# A minibinder for a Runella lipocalin-like protein

The binder covered a broad surface of a lipocalin-like domain-containing protein from Runella: a stretch of strands, a helix bearing acidic and nonpolar side chains, and loops presenting prolines and tyrosines.

Target sequence: MKKLLAQGVVTLLTLLAINHALSAQSIVGAWKRTAIITNYSDGKTTDDMAELTKAMPCTADIVYVFEANGNLSMRVPKGCPIPTVLSTWKLNGSTLTTSMKDLTNTDQVSISGNTMTTTHAYSPQDKYVPKGAKSMKIIYKKD

Starting binder, 64 residues: MKKFTKEELREFLKKMKKEKGYFLPIFVDPDDPEDIDSLEEFYKEYAEKFPDVTLEKFLQLLRV

Predicted structure:
Amino acid sequence: MKKLLAQGVVTLLTLLAINHALSAQSIVGAWKRTAIITNYSDGKTTDDMAELTKAMPCTADIVYVFEANGNLSMRVPKGCPIPTVLSTWKLNGSTLTTSMKDLTNTDQVSISGNTMTTTHAYSPQDKYVPKGAKSMKIIYKKD
Amino acid sequence: MKKFTKEELREFLKKMKKEKGYFLPIFVDPDDPEDIDSLEEFYKEYAEKFPDVTLEKFLQLLRV
């Protein structure tokens, strides 16, 4: 009985550890944003990536690099007027935390194949939210 | 149609940071002059095409 229980627990813990490592590995790499979707309480949605690329085509070529060491950086095309800063990321289960100095953001993340989706559900404590916005998500494609 | 100045952009970000309901994009540091200069240039180009954009909506474009 003790042998079988110990074997079962080790097997389960090993499977959980493998899945956790594979999740962390799958976010590591280079990504391009393809959609910025806001869902509103009235049921409407917008995709601001289409408007952004119409105004500034270079924004479609920005690459967001999630490094294994926890650094998050941007590769911005020359002449593209987008702020380029370094931040950090940490993934705990499906919760992605990004930080720059004392600024922190938290999103839910889902990765399926070469697609990553980050989601922020707005709460009553969230300030400076676009009027009527319920949630937003960013869809990335692996570069 | 109001176009926000560089100082108004900077003060808006500082107010958001101070008020702790913060969900703002990580890639802009309101205390870094180079970040604010880049943000102003980005805003000017975007607002030329979308002059009615609110700051909340505009800043969502920078989220990760």

All structures and changes in binding were predicted by computation, and none was confirmed by measurement. Each mutant was built on and compared with the baseline, the best design up to that point. Substituted residues belong to the binder, and the partners they touched belong to the target.

## Mutant 1

Phe12→Leu, Glu45→Ile and Tyr46→Arg replaced residues touching, respectively, target Tyr128; Met56 and Pro81; and Glu51, Leu52 and Ala55. In predicted binding, this was a large step backward. No reliable pose emerged, but arginine may have suited the nonpolar Leu52 and Ala55 poorly.

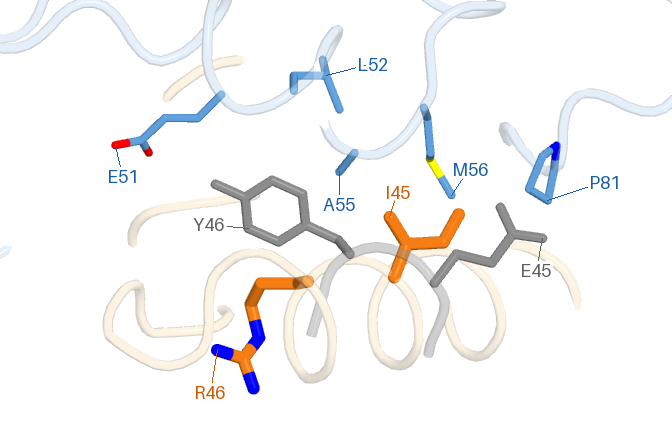
Glu45→Ile and Tyr46→Arg overlaid on the baseline pose near target Leu52 and Met56, with old side chains gray, new ones orange and target residues blue. These views use one predicted model apiece and draw its polar contacts as dashes; the text counts only contacts that most of the models share.

## Mutant 2

Phe23→Tyr, Leu39→Ala and Val64→Lys came together. Phe23 had rested against target Tyr122, Tyr128 and Val129, Leu39 had grazed Pro83, and Val64 had met Tyr64. Predicted binding trailed the baseline badly. The pose was uncertain, though a charge beside target Tyr64 was a plausible liability.

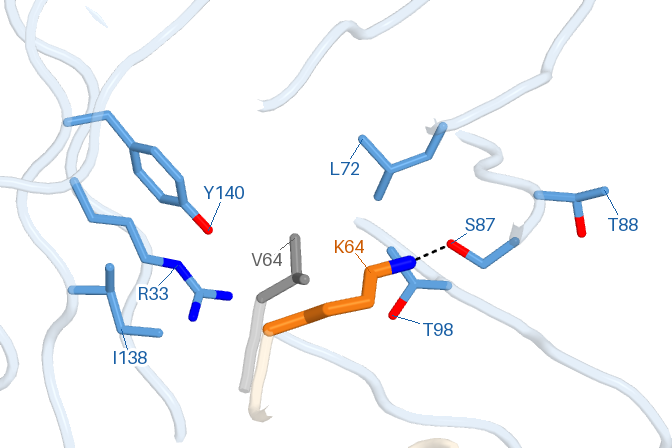
Val64→Lys near target Arg33, Leu72 and Tyr140.

## Mutant 3

Leu24→Tyr changed a residue skimming target Asn105, Leu61→Arg one against Asp48 and Leu52, and Arg63→His one bonded to Arg33, Asn105 and Asp107. Predicted binding worsened. The pose shifted, and although Tyr24 hydrogen-bonded to target Tyr140 and Arg61 paired with Asp48 and Glu51, His63 made little contact. The losses probably outweighed the new bonds.

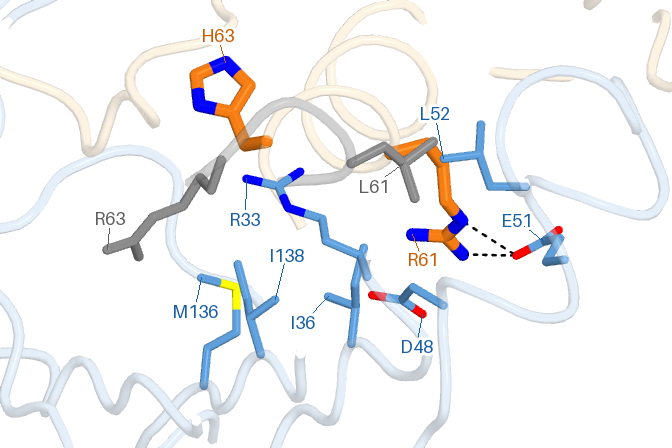
Arg63→His and Leu61→Arg near target Arg33, Asp48 and Glu51.

## Mutant 4

Phe23→Leu, at the target's Tyr128 loop, joined Phe50→Ser and Lys57→Ala. Phe50 had covered target Glu51 and Ala55, while Lys57 had hydrogen-bonded to Tyr40 and Thr46 and formed a salt bridge with Asp48. For modelled binding, this was a major setback. The binder could not be placed confidently, perhaps for want of the lysine's bonds.

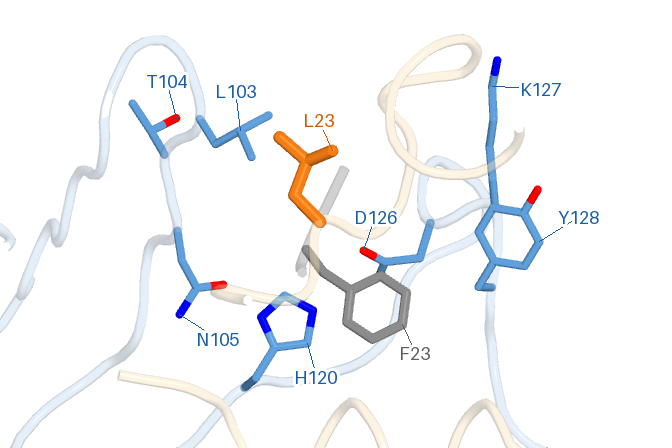
Phe23→Leu near target Asn105, His120 and Tyr128.

## Mutant 5

Phe23→Leu recurred with Gln60→His and Leu61→Ala. Gln60 had hydrogen-bonded to target Thr38 and Tyr122, and Leu61 had touched Asp48 and Leu52. Computed binding fell short of the baseline. His60 kept both bonds, but Ala61 lost target Asp48 and Leu23 touched only Lys127, suggesting that thinner packing was responsible.

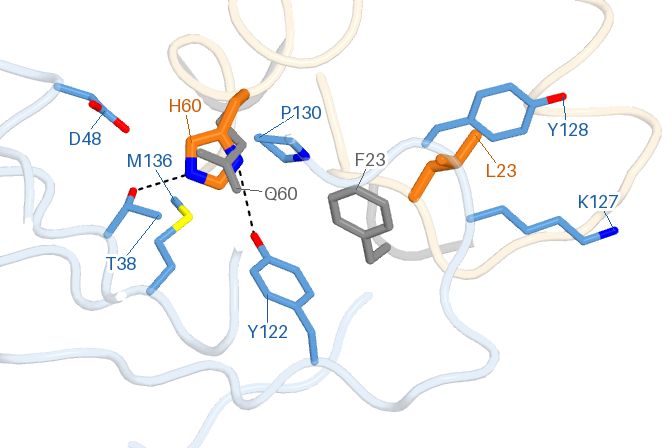
Gln60→His and Phe23→Leu near target Thr38, Tyr122 and Lys127.

## Mutant 6

Glu45→Pro altered a contact with target Met56 and Pro81, and Glu56→Lys one with Tyr128, Val129 and Pro130. Predicted binding worsened sharply. No dependable pose was found; proline may have disrupted the binder's second helix.

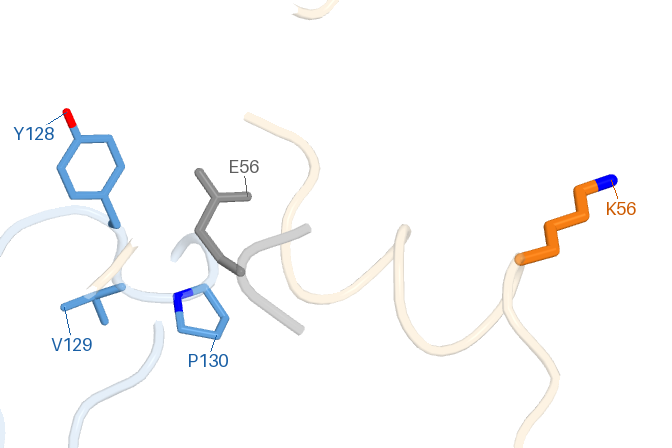
Glu56→Lys overlaid on the baseline pose near target Tyr128, Val129 and Pro130.

## Mutant 7

Glu19→Asp, Leu24→Ser and Arg63→Glu replaced residues that had hydrogen-bonded to target Tyr128, brushed Asn105 and paired with Asp107, respectively. Predicted binding took a long step backward. The new contacts were unresolved, but Glu63 would plausibly repel target Asp107.

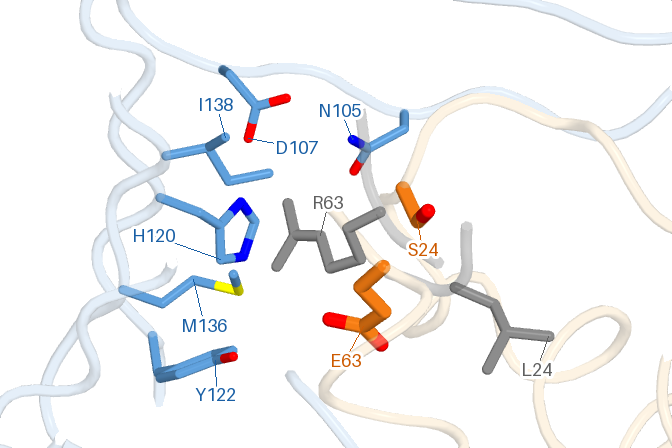
Arg63→Glu and Leu24→Ser overlaid on the baseline pose near target Asn105 and Asp107.

## Mutant 8

Phe27→Tyr changed a ring nestled among target Tyr64, Leu72, Met74 and Val85, and Arg63→Tyr replaced the partner of Asp107. Predicted binding resembled that of the baseline, which was retained. Tyr27 touched target Val85 and Ser87. Tyr63 hydrogen-bonded to Asp107 and His120 and lay against Met136 and Ile138, possibly making up for the salt bridge.

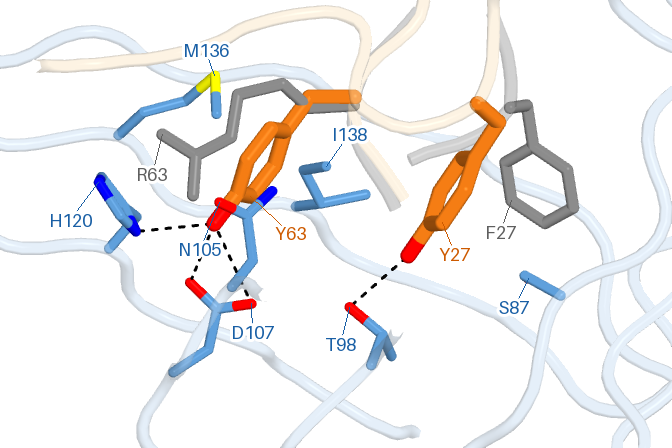
Arg63→Tyr and Phe27→Tyr near target Ser87, Asp107 and His120.

## Mutant 9

Phe23→Val, Lys57→Met and Arg63→Asn replaced the ring against target Tyr128 and the charges paired with Asp48 and Asp107. Modelled binding deteriorated greatly. Losing both salt bridges may explain why no convincing pose remained.

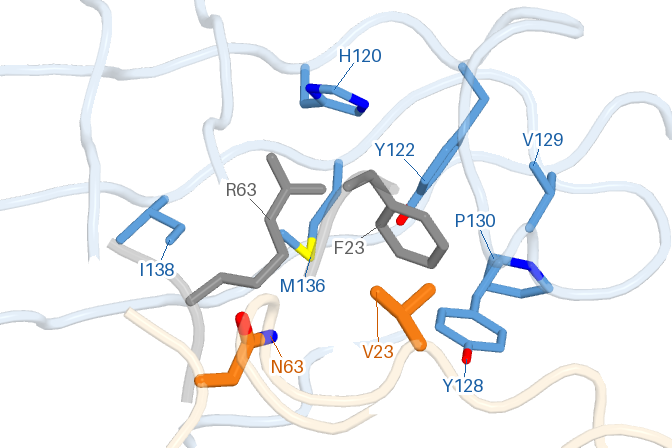
Arg63→Asn and Phe23→Val near target His120, Tyr122 and Tyr128.

## Mutant 10

Phe23→Glu and Glu56→Leu changed residues touching target Tyr128 and Val129, while Arg63→Leu changed the one bonded to Asn105 and Asp107. In predicted binding, this was a severe loss. Placement was uncertain, but leucine's side chain could not have supplied arginine's polar bonds.

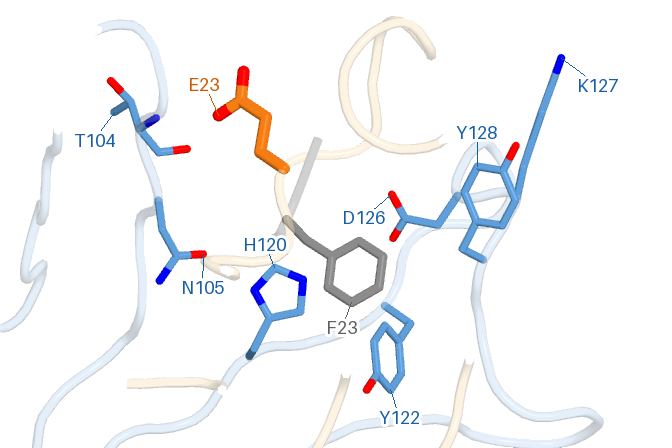
Phe23→Glu near target Tyr122, Asp126 and Tyr128.

## Mutant 11

Phe12→Leu, Val28→Leu and Lys57→Met altered contacts with target Tyr128, Pro83 and Asp48, respectively. Computed binding lagged far behind the baseline. No trustworthy pose emerged, possibly because methionine offered lysine's approximate shape without its charge.

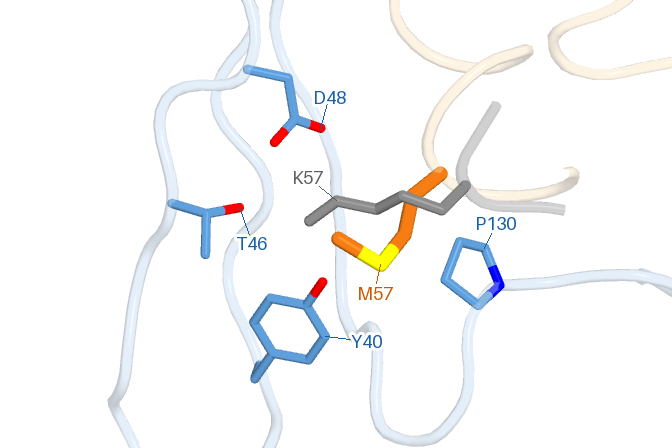
Lys57→Met overlaid on the baseline pose near target Tyr40, Thr46 and Asp48.

## Mutant 12

Lys15→Arg and Phe23→Leu changed neighbours of target Tyr128, and Tyr46→Lys replaced the ring over Leu52 and Ala55. Predicted binding dropped steeply. The geometry was unresolved, but a charge replacing that ring was again a suspect.

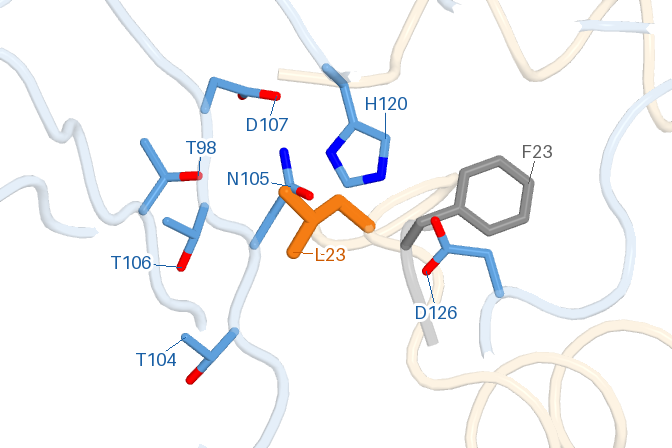
Phe23→Leu overlaid on the baseline pose near target Asn105, His120 and Asp126.

## Mutant 13

Glu19→Tyr and Lys57→Arg replaced partners of target Tyr128 and Asp48, while Leu62→Ala shortened a residue grazing Arg33, Ile82 and Pro83. For predicted binding, this was a large step backward. Without a reliable pose the cause stayed open, though position 57 may require lysine's shape as well as its charge.

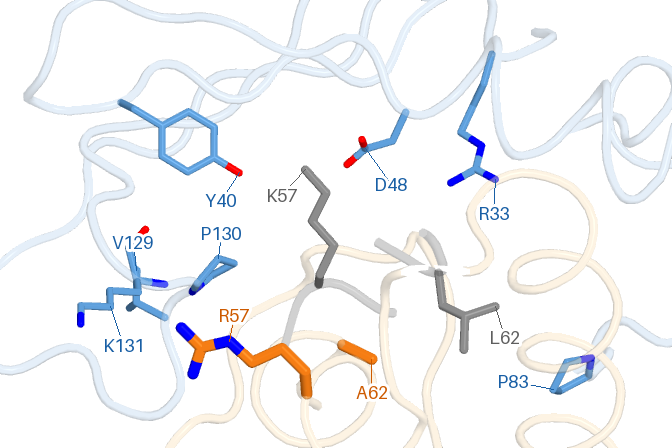
Lys57→Arg and Leu62→Ala overlaid on the baseline pose near target Asp48 and Pro83.

## Mutant 14

Phe42→Leu replaced a ring against target Leu52, Met56 and Ile82, and Lys57→Asn the charge at Asp48. Modelled binding fell far below the baseline. The binder had no clear placement, and either reduced packing or the missing salt bridge could have contributed.

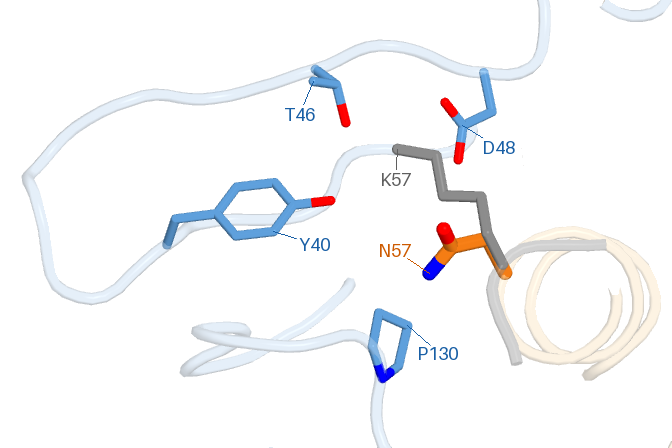
Lys57→Asn overlaid on the baseline pose near target Tyr40, Thr46 and Asp48.

## Mutant 15

Lys15→Arg, Phe50→His and Glu56→Pro changed residues touching, respectively, target Tyr128; Glu51 and Ala55; and Tyr128 through Pro130. Predicted binding improved, and this mutant became the baseline. Arg15 and Pro56 kept their predecessors' partners, His50 only grazed target Glu51, and binder Lys57 gained a hydrogen bond to Thr38. Proline may have offered the target loop a firmer, less polar surface, but its effect was not isolated.

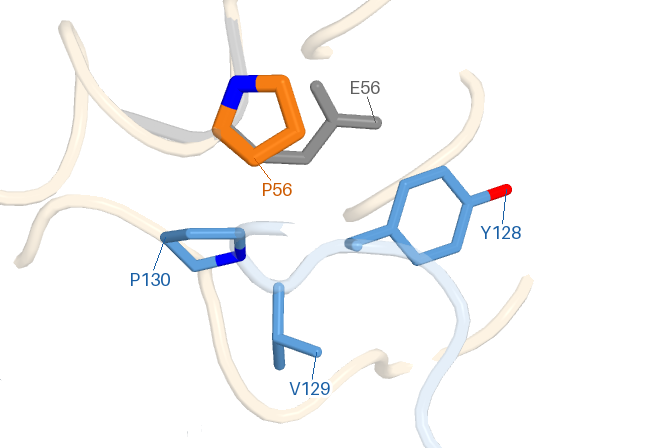
Glu56→Pro near target Tyr128, Val129 and Pro130.

## Mutant 16

Leu24→Val changed a residue now against target Leu103, and Phe42→Ile the ring at Leu52, Met56 and Ile82. In predicted binding, this was a major step backward. Val24 kept its contact, but Ile42 lost target Leu52, and binder Lys57 and Leu61 lost hydrogen bonds to Thr38 and Arg33. A smaller residue at 42 may have loosened the wider interface.

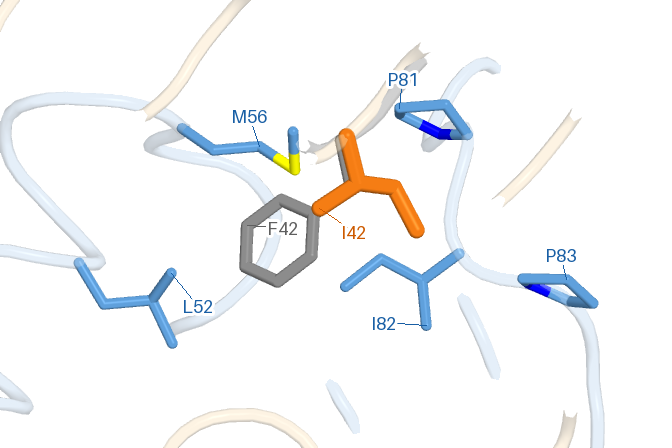
Phe42→Ile near target Leu52, Met56 and Ile82.

## Mutant 17

Glu45→Trp and Val64→Ala altered contacts with target Met56 and Tyr64. Computed binding trailed the baseline. Both contacts survived, and although binder Arg15 left target Tyr128, the contacts did not clearly explain the decline.

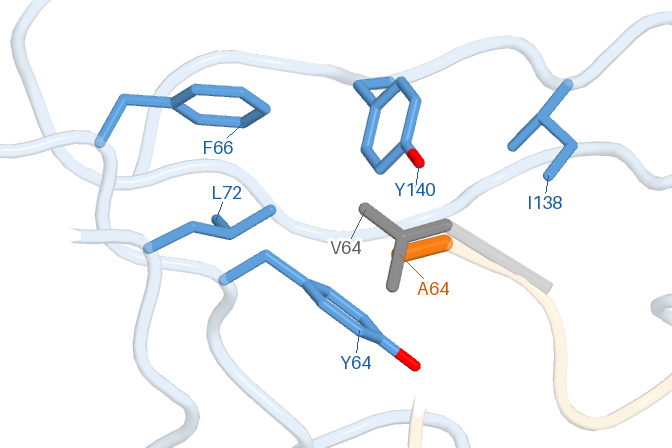
Val64→Ala near target Tyr64, Leu72 and Tyr140.

## Mutant 18

Phe12→Tyr and Phe23→Asn changed rings against target Tyr128, and Asp35→Asn a residue against Pro83. Predicted binding improved, and all three were carried forward. Tyr12 kept its contact, while Asn23 touched the target only lightly. Asn35 hydrogen-bonded to the backbone of target Thr84, and binder Leu39 and Leu62 settled against Pro83, so a closer fit on that loop may have helped.

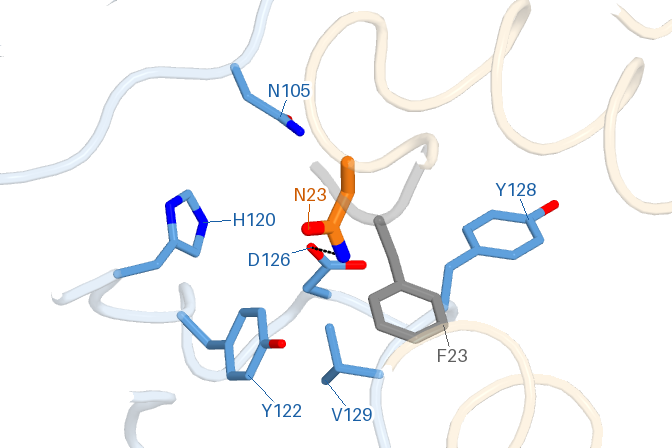
Phe23→Asn near target Tyr122, Asp126 and Tyr128.

## Mutant 19

Tyr22→Ser replaced a ring skimming target Thr104 and Asn105. Phe27→Val replaced a residue touching Tyr64, Leu72, Ser73 and Met74, with a backbone hydrogen bond to Val85. In predicted binding, the pair was an improvement over the baseline and was kept. Val27 retained only target Met74, but Ser22 hydrogen-bonded to His120 and Asp126, and binder Asn23 to Tyr122 and the Tyr128 backbone. This polar network probably outweighed the lost packing.

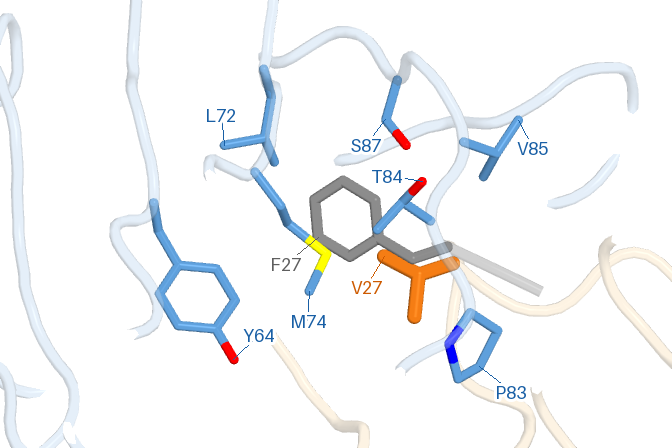
Phe27→Val near target Tyr64, Met74 and Val85.

## Final design and target preferences

Mutant 19 was the best design, with predicted binding far better than at the start and a confidently modelled interface. It carried Phe12→Tyr, Lys15→Arg, Tyr22→Ser, Phe23→Asn, Phe27→Val, Asp35→Asn, Phe50→His and Glu56→Pro.

Final sequence: MKKFTKEELREYLKRMKKEKGSNLPIVVDPDDPENIDSLEEFYKEYAEKHPDVTLPKFLQLLRV

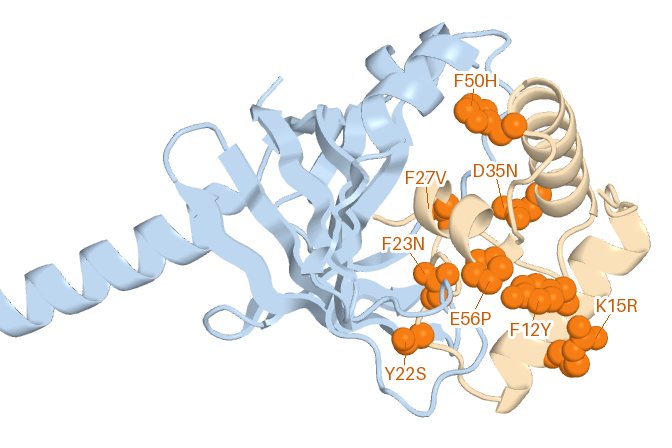
The final complex, with the target pale blue, the binder pale orange and side chains that differ from the start as orange spheres.

Because substitutions always came in groups, preferences at single positions were inferences. The predictions favored binder Lys57 opposite target Asp48, and a large hydrogen-bonding residue at 63, arginine or tyrosine, opposite Asp107. They favored aromatic rings at binder 42 and 46 and leucine at 61 around target Leu52, with valine at 64 against Tyr64. Along the target's Tyr122–Pro130 loop, they favored small, neutral polar residues at binder 22 and 23 and proline at 56. Asparagine at 35 suited the backbone of target Thr84.

The predictions disfavored mutants that replaced Lys57, even with arginine, shrank Phe42, put a short or acidic residue at 63, introduced proline at 45, or placed positive charges at 46, 61 or 64.